Fitting a minibinder to dihydrofolate reductase

The surface our binder covers on dihydrofolate reductase is a helix rich in lysine and arginine, flanked by loops, with a hydrophobic patch alongside. The binder is a small helical protein of 69 residues, and it starts with its first and third helices against this surface and its tail reaching into a pocket.

Here is the target: MDIIVSVDENWGIGNNGQLLTKISADLKRFRKMTTNNIIIMGRKTLESFPEGKPLPNRINIVMTHSQEYTCEGVKVCHNIQEVLKTISKETKKYVFIIGGESIYQQFLPYCERAYVTKIYQTFVADTYFKNLDKDYHWKLIEQLPMQEEEGIKYAYLTYENQQYQQNAVKKKIV

And here is the starting binder: MAKRYKDLTPEEKKLVRRVFYFFEEIEAAKDDPELKAKYEREFERFMRENNLTEKEAEALYARYFPRAF

Every structure and outcome you will see is a computational estimate, and none has been measured. Each variant is made from the best design so far and compared with it.

We begin with K30->R, which in silico looks like an upgrade. The lysine, in a loop after the binder's first helix, only grazes target K32. Arginine hydrogen-bonds to the backbone of target K32 and T35, probably because its broad tip offers more donors to backbone carbonyls. We keep it.

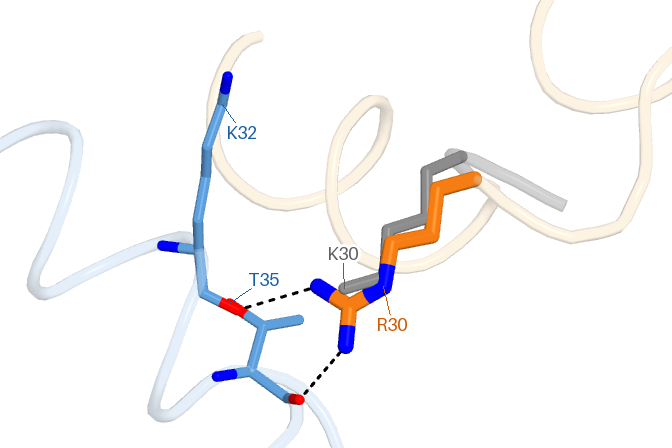
K30->R beside target K32 and T35, with the old side chain gray, the new one orange and target residues blue. Each close-up shows one of several predicted models, with close polar atoms joined by dashes; some don't hold up in repeat predictions, and the text doesn't count them.

Together, F20->Y, A28->E and Y61->H seem to hurt predicted binding badly. No reliable bound structure emerges. Beforehand, binder F20 has no steady contact, A28 lies against target N57 with a backbone hydrogen bond to N36, and Y61 rests on target R31. Glutamate may crowd the alanine's spot, or histidine may cover the arginine poorly, but we cannot separate the three.

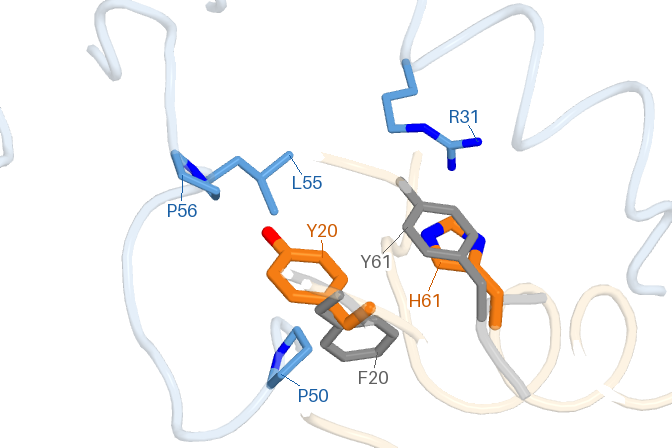
F20->Y and Y61->H near target R31, P50, L55 and P56.

For F65->L with R67->N, the computed call is no real difference. At the end of the third helix, leucine keeps target P50 but gives up F30 and L55. In the tail, asparagine trades arginine's contacts, including a salt bridge to target D26, for backbone hydrogen bonds with target Q18, L19 and S48. Gains may offset losses, and we leave both behind.

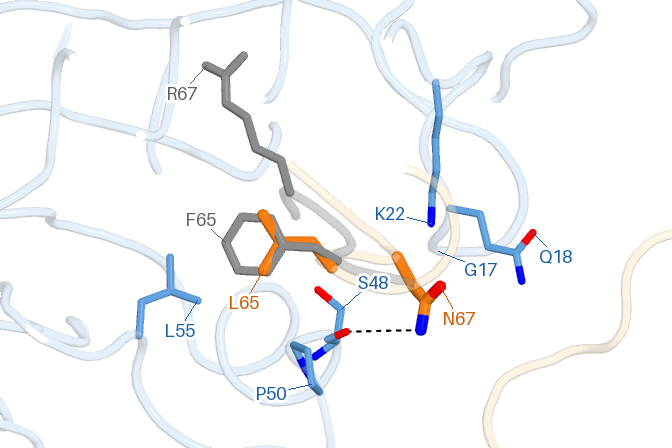
R67->N and F65->L near target Q18, S48, P50 and L55, with the old binder laid onto the new pose.

After E24->M and F65->L, predicted affinity is far lower. The model cannot place the binder with confidence. Binder E24, on the first helix, normally lies against target R31 and P56 and forms a salt bridge with R58, which methionine cannot do. Since F65->L was just tolerated, suspicion falls on position 24, though this pair does not isolate it.

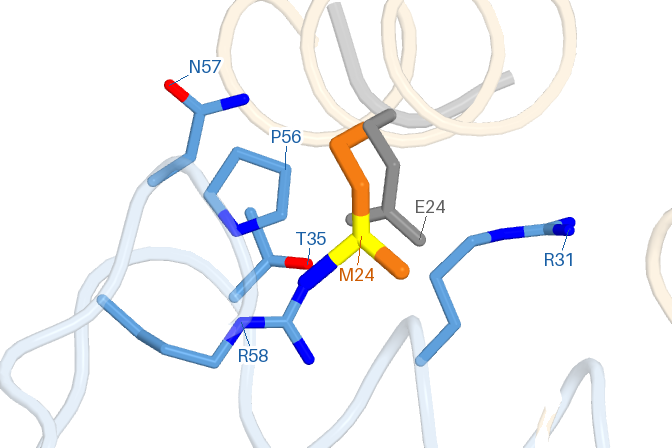
E24->M among target R31, P56 and R58.

When F23->L is modeled, the complex is stabilized. Both side chains reach from the first helix to target R31, so the gain may be indirect. Binder E58 now forms a salt bridge with that arginine and touches target K28, while binder Y61 reaches target L27. Perhaps the smaller leucine lets the third helix settle closer. It stays.

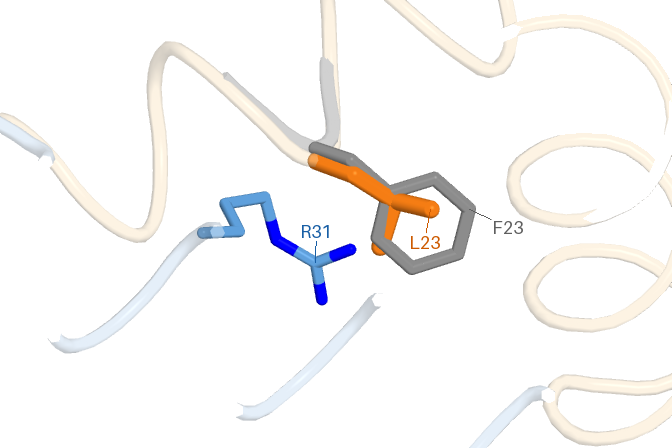
F23->L next to target R31.

The pair F20->M and A62->F pushes predicted binding downward. Methionine shifts from target P56 to P50, while phenylalanine meets the same target S24 and L27 that alanine did. Binder L23 and E58 lose their hold on target R31, with E58 pairing with K28 instead. The bulky ring may be wedging the helices apart, although the methionine could contribute.

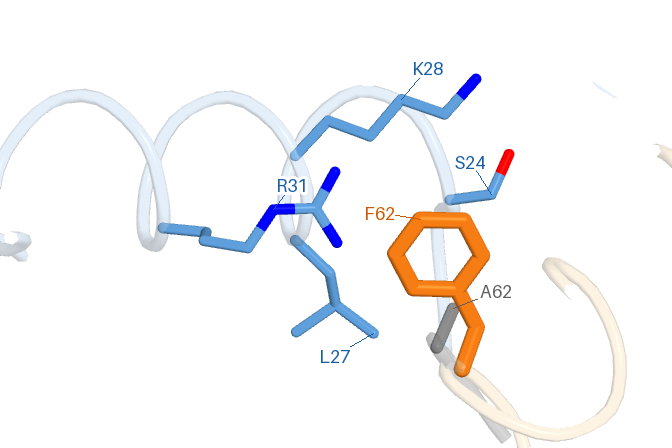
A62->F beside target S24, L27, K28 and R31.

Checked in silico, A59->K with A68->M looks like an upgrade. On the third helix, an alanine that hardly reaches target S24 becomes a lysine forming a salt bridge with target E150. In the tail, methionine lies against target G17 and K44, with backbone hydrogen bonds to T45 and S48, where alanine only met T45. Either could be responsible, and both go forward.

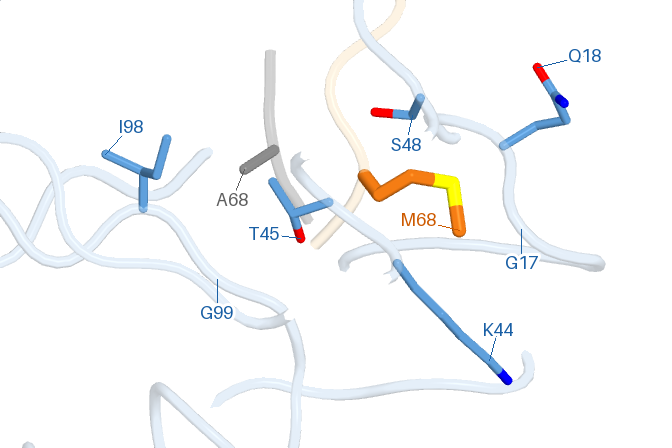
A68->M near target G17, K44, T45 and S48.

The combination of R17->F, E58->D and K59->R seems to do heavy damage in the model. Phenylalanine at 17 loses the salt bridge to target E51. Aspartate at 58, one carbon shorter than glutamate, loses the bridge to target R31 and only brushes K28. Arginine at 59 still pairs with target E150, so the broken bridges are the likelier causes.

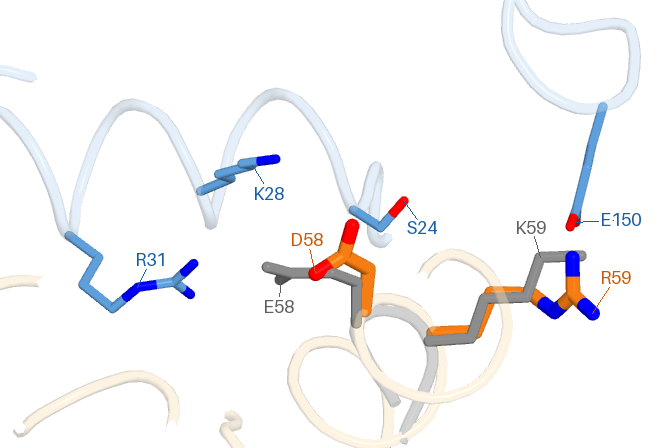
E58->D and K59->R with target S24, K28, R31 and E150.

Now take E24->R, where the computed call is far worse. No dependable pose remains. We have put a positive charge where glutamate sat by target R31 and paired with R58, so repulsion is the natural reading. Together with the methionine variant, this suggests that the site needs an acid.

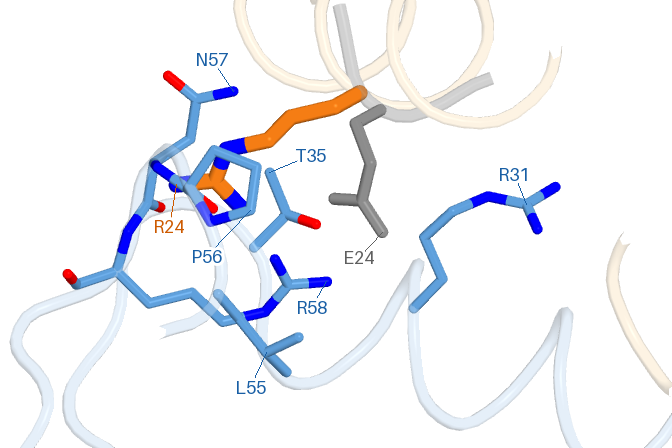
E24->R near target R31, P56 and R58, with the variant laid onto the earlier design's pose.

With E27->D and M68->N, affinity is predicted to be lower. Binder E27, on the first helix, lies across target R31, K32 and T35. Aspartate forms salt bridges with the first two but no longer packs against K32 or T35. Asparagine at 68 trades target G17 and K44 for L19 and loses the backbone bond to S48. New salt bridges, you see, do not guarantee a gain.

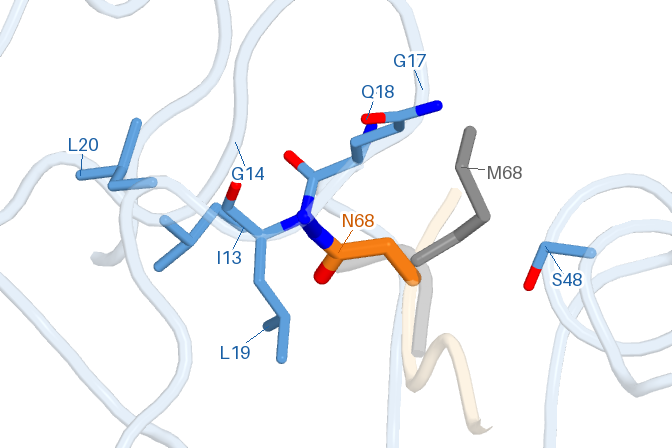
M68->N near target G17, Q18, L19 and S48.

Modeling Y5->L, E27->D and F69->L gives a less stable complex. Near the binder's start, leucine exchanges a hydrogen bond to target E51 for contact with P50. At its end, leucine touches target G17, where phenylalanine met I13, L19 and Y104. Aspartate behaves as before. Its presence in both weaker variants hints that glutamate's length matters, without proving it.

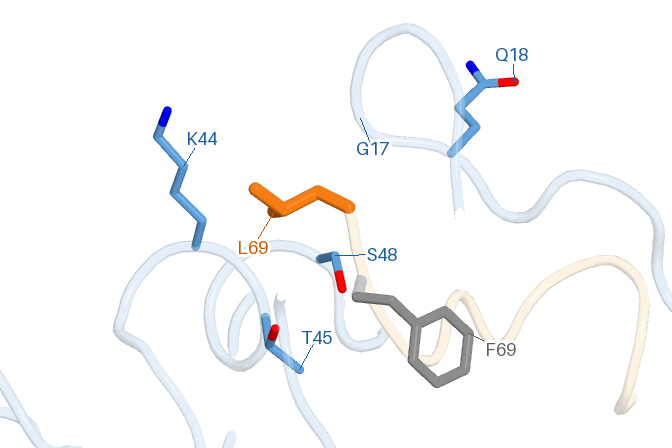
F69->L near target G17, Q18 and T45, with the old binder laid onto the new pose.

P66->D moves predicted binding upward. Proline, at the base of the tail, offers a backbone hydrogen bond to target S48. Aspartate rests against that serine, hydrogen-bonds to the backbone of target L19 and forms a salt bridge with K22. A short acid appears well suited to a spot with both a backbone donor and a lysine nearby. We carry it forward.

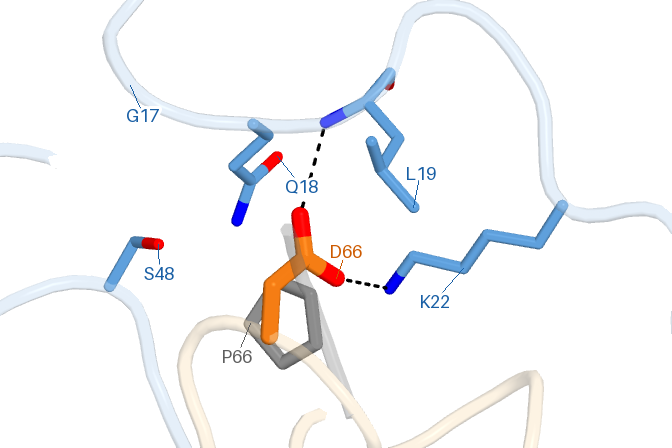
P66->D with target L19, K22 and S48.

Run in silico, F69->N looks like a wash. The terminal phenylalanine, which by now lies against target E51, becomes an asparagine that merely skims target I13, T45 and their neighbors. The pose shifts, and binder D66 swaps its bond to target L19 for one to S48. The ring seems dispensable, but with no gain we do not adopt the change.

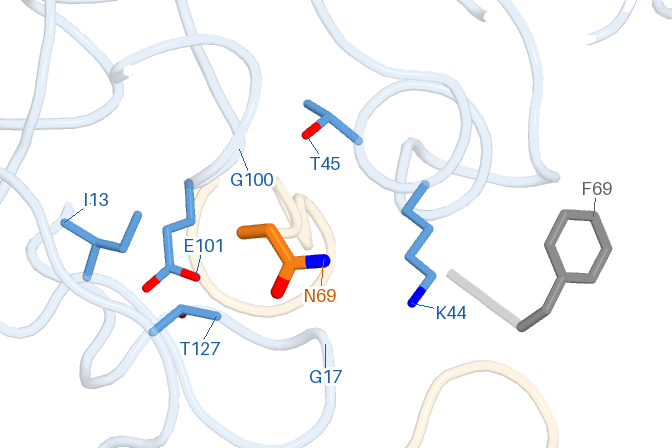
F69->N near target I13, T45 and G100, with the old binder laid onto the new pose.

Y5->L, A28->L and D66->S together seem to hurt modeled binding. Leucine at 5 finds target P50. Leucine at 28 touches target T35, N36 and N57 but loses the backbone hydrogen bond to N36. Serine at 66 bonds to the backbone of target S48, giving up L19 and the salt bridge to K22. Those lost polar links could explain it, though no change is isolated.

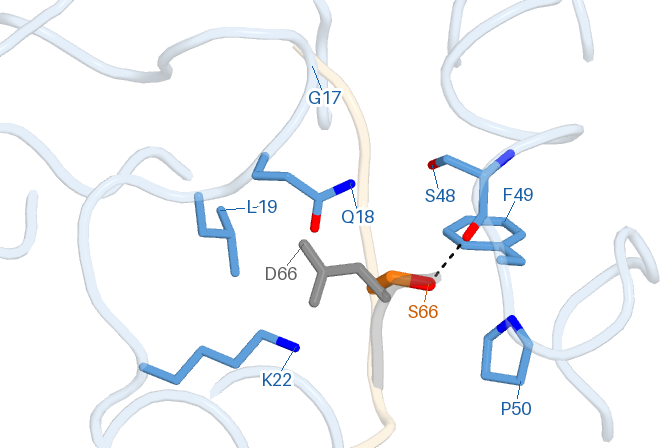
D66->S near target L19, K22 and S48.

For E25->Q, R67->E and F69->N, the predicted call is better. Glutamine at 25 loses a hydrogen bond to target N57, and glutamate at 67 only grazes target Q18, which arginine lay against. Asparagine at 69 keeps target E51 and adds a hydrogen bond to the backbone of E47. Since F69->N alone made no difference, the gain seems to need at least one of its partners, and the contacts do not explain it well. All three stay.

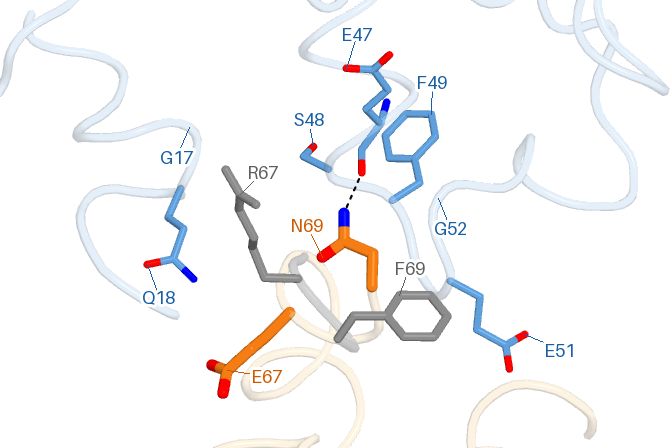
F69->N and R67->E near target Q18, E47, S48 and E51.

After E27->Q, the expected affinity is far lower. The binder adopts a different pose, with glutamine leaving target R31, K32 and T35 and faintly touching I80 and Q106. Glutamine has nearly glutamate's shape, so the negative charge is probably what holds this position against the basic helix. That fits aspartate, which stayed at the site.

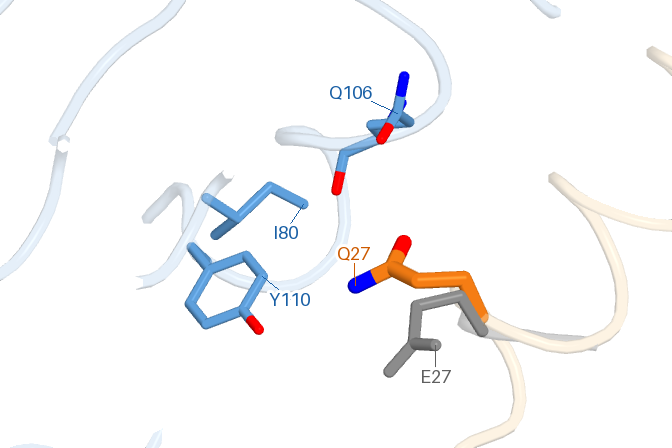
E27->Q near target I80, Q106 and Y110, with the old binder laid onto the new pose.

When E54->Y, Y61->W and E67->L are modeled, the complex is strongly destabilized. Position 54 still hardly meets target K28, and tryptophan keeps tyrosine's partners, target L27 and R31. Leucine gains target L19, F30 and F49, while binder D66 loses target Q18 and its bond to L19. Removing two acids near a basic surface may be costly, but the contacts do not account for so large a drop.

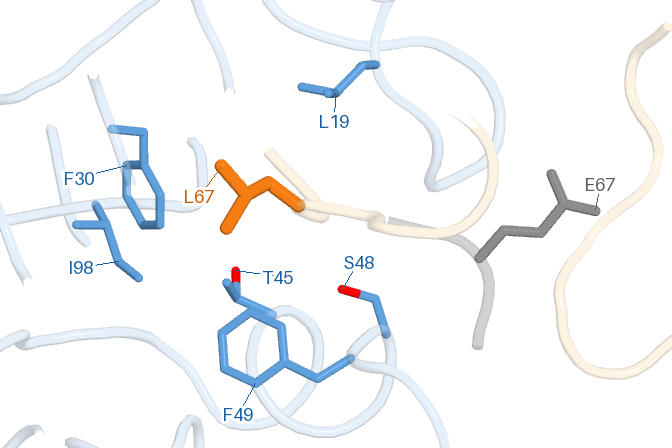
E67->L near target L19, F30 and F49, with the old binder laid onto the new pose.

R18->K takes predicted binding essentially nowhere. Neither side chain at this first-helix position has a steady target contact, and the charge is unchanged. Binder Q25 picks up a hydrogen bond to target N57, to no evident effect. We retain the arginine.

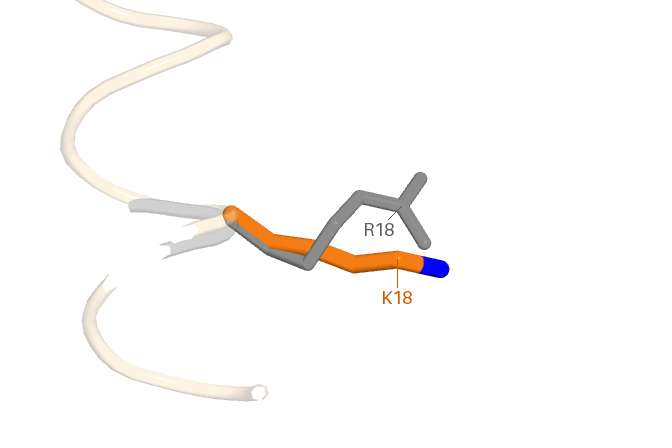
R18->K, with no target residue close enough to be drawn.

The best design overall therefore carries F23->L, E25->Q, K30->R, A59->K, P66->D, R67->E, A68->M and F69->N. It is predicted to bind far better than the start, with a confidently modeled interface.

Here is its sequence: MAKRYKDLTPEEKKLVRRVFYFLEQIEAARDDPELKAKYEREFERFMRENNLTEKEAEKLYARYFDEMN

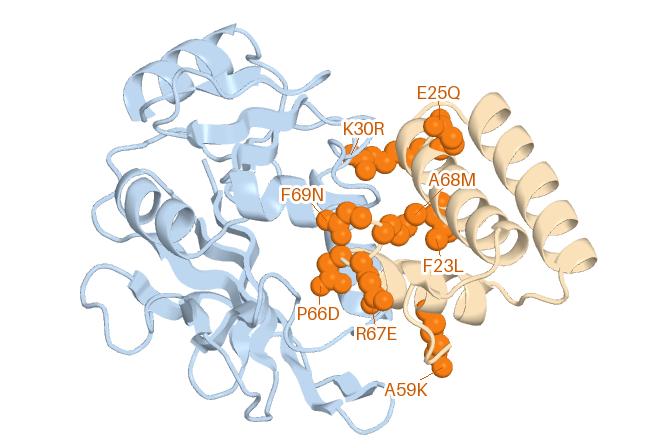
The whole final complex, with the target pale blue, the binder pale orange and side chains that differ from the start as orange spheres.

So what does this target want? Above all, the predictions favor acids facing its basic residues: binder E24 at target R58, E27 across R31 and K32, and D66 at K22, with less direct evidence for E58 at R31. They favor leucine over phenylalanine at binder position 23, and arginine at 30 to reach the target's backbone. Lysine at 59, opposite target E150, and methionine at 68 are favored as a pair.

In the modeled interface, binder Y61 covers target L27 and R31, and F65 fills the hydrophobic patch around F30, F49 and L55, though leucine there was tolerated in one combination. The tail accepts polar residues at 67 and 69. The predictions argue most clearly against reversing the charge at 24 or removing it at 27. More tentatively, since those changes came in groups, they argue against shortening the glutamates at 27 and 58, or adding bulk at 28 and 62, where alanine already reaches the target.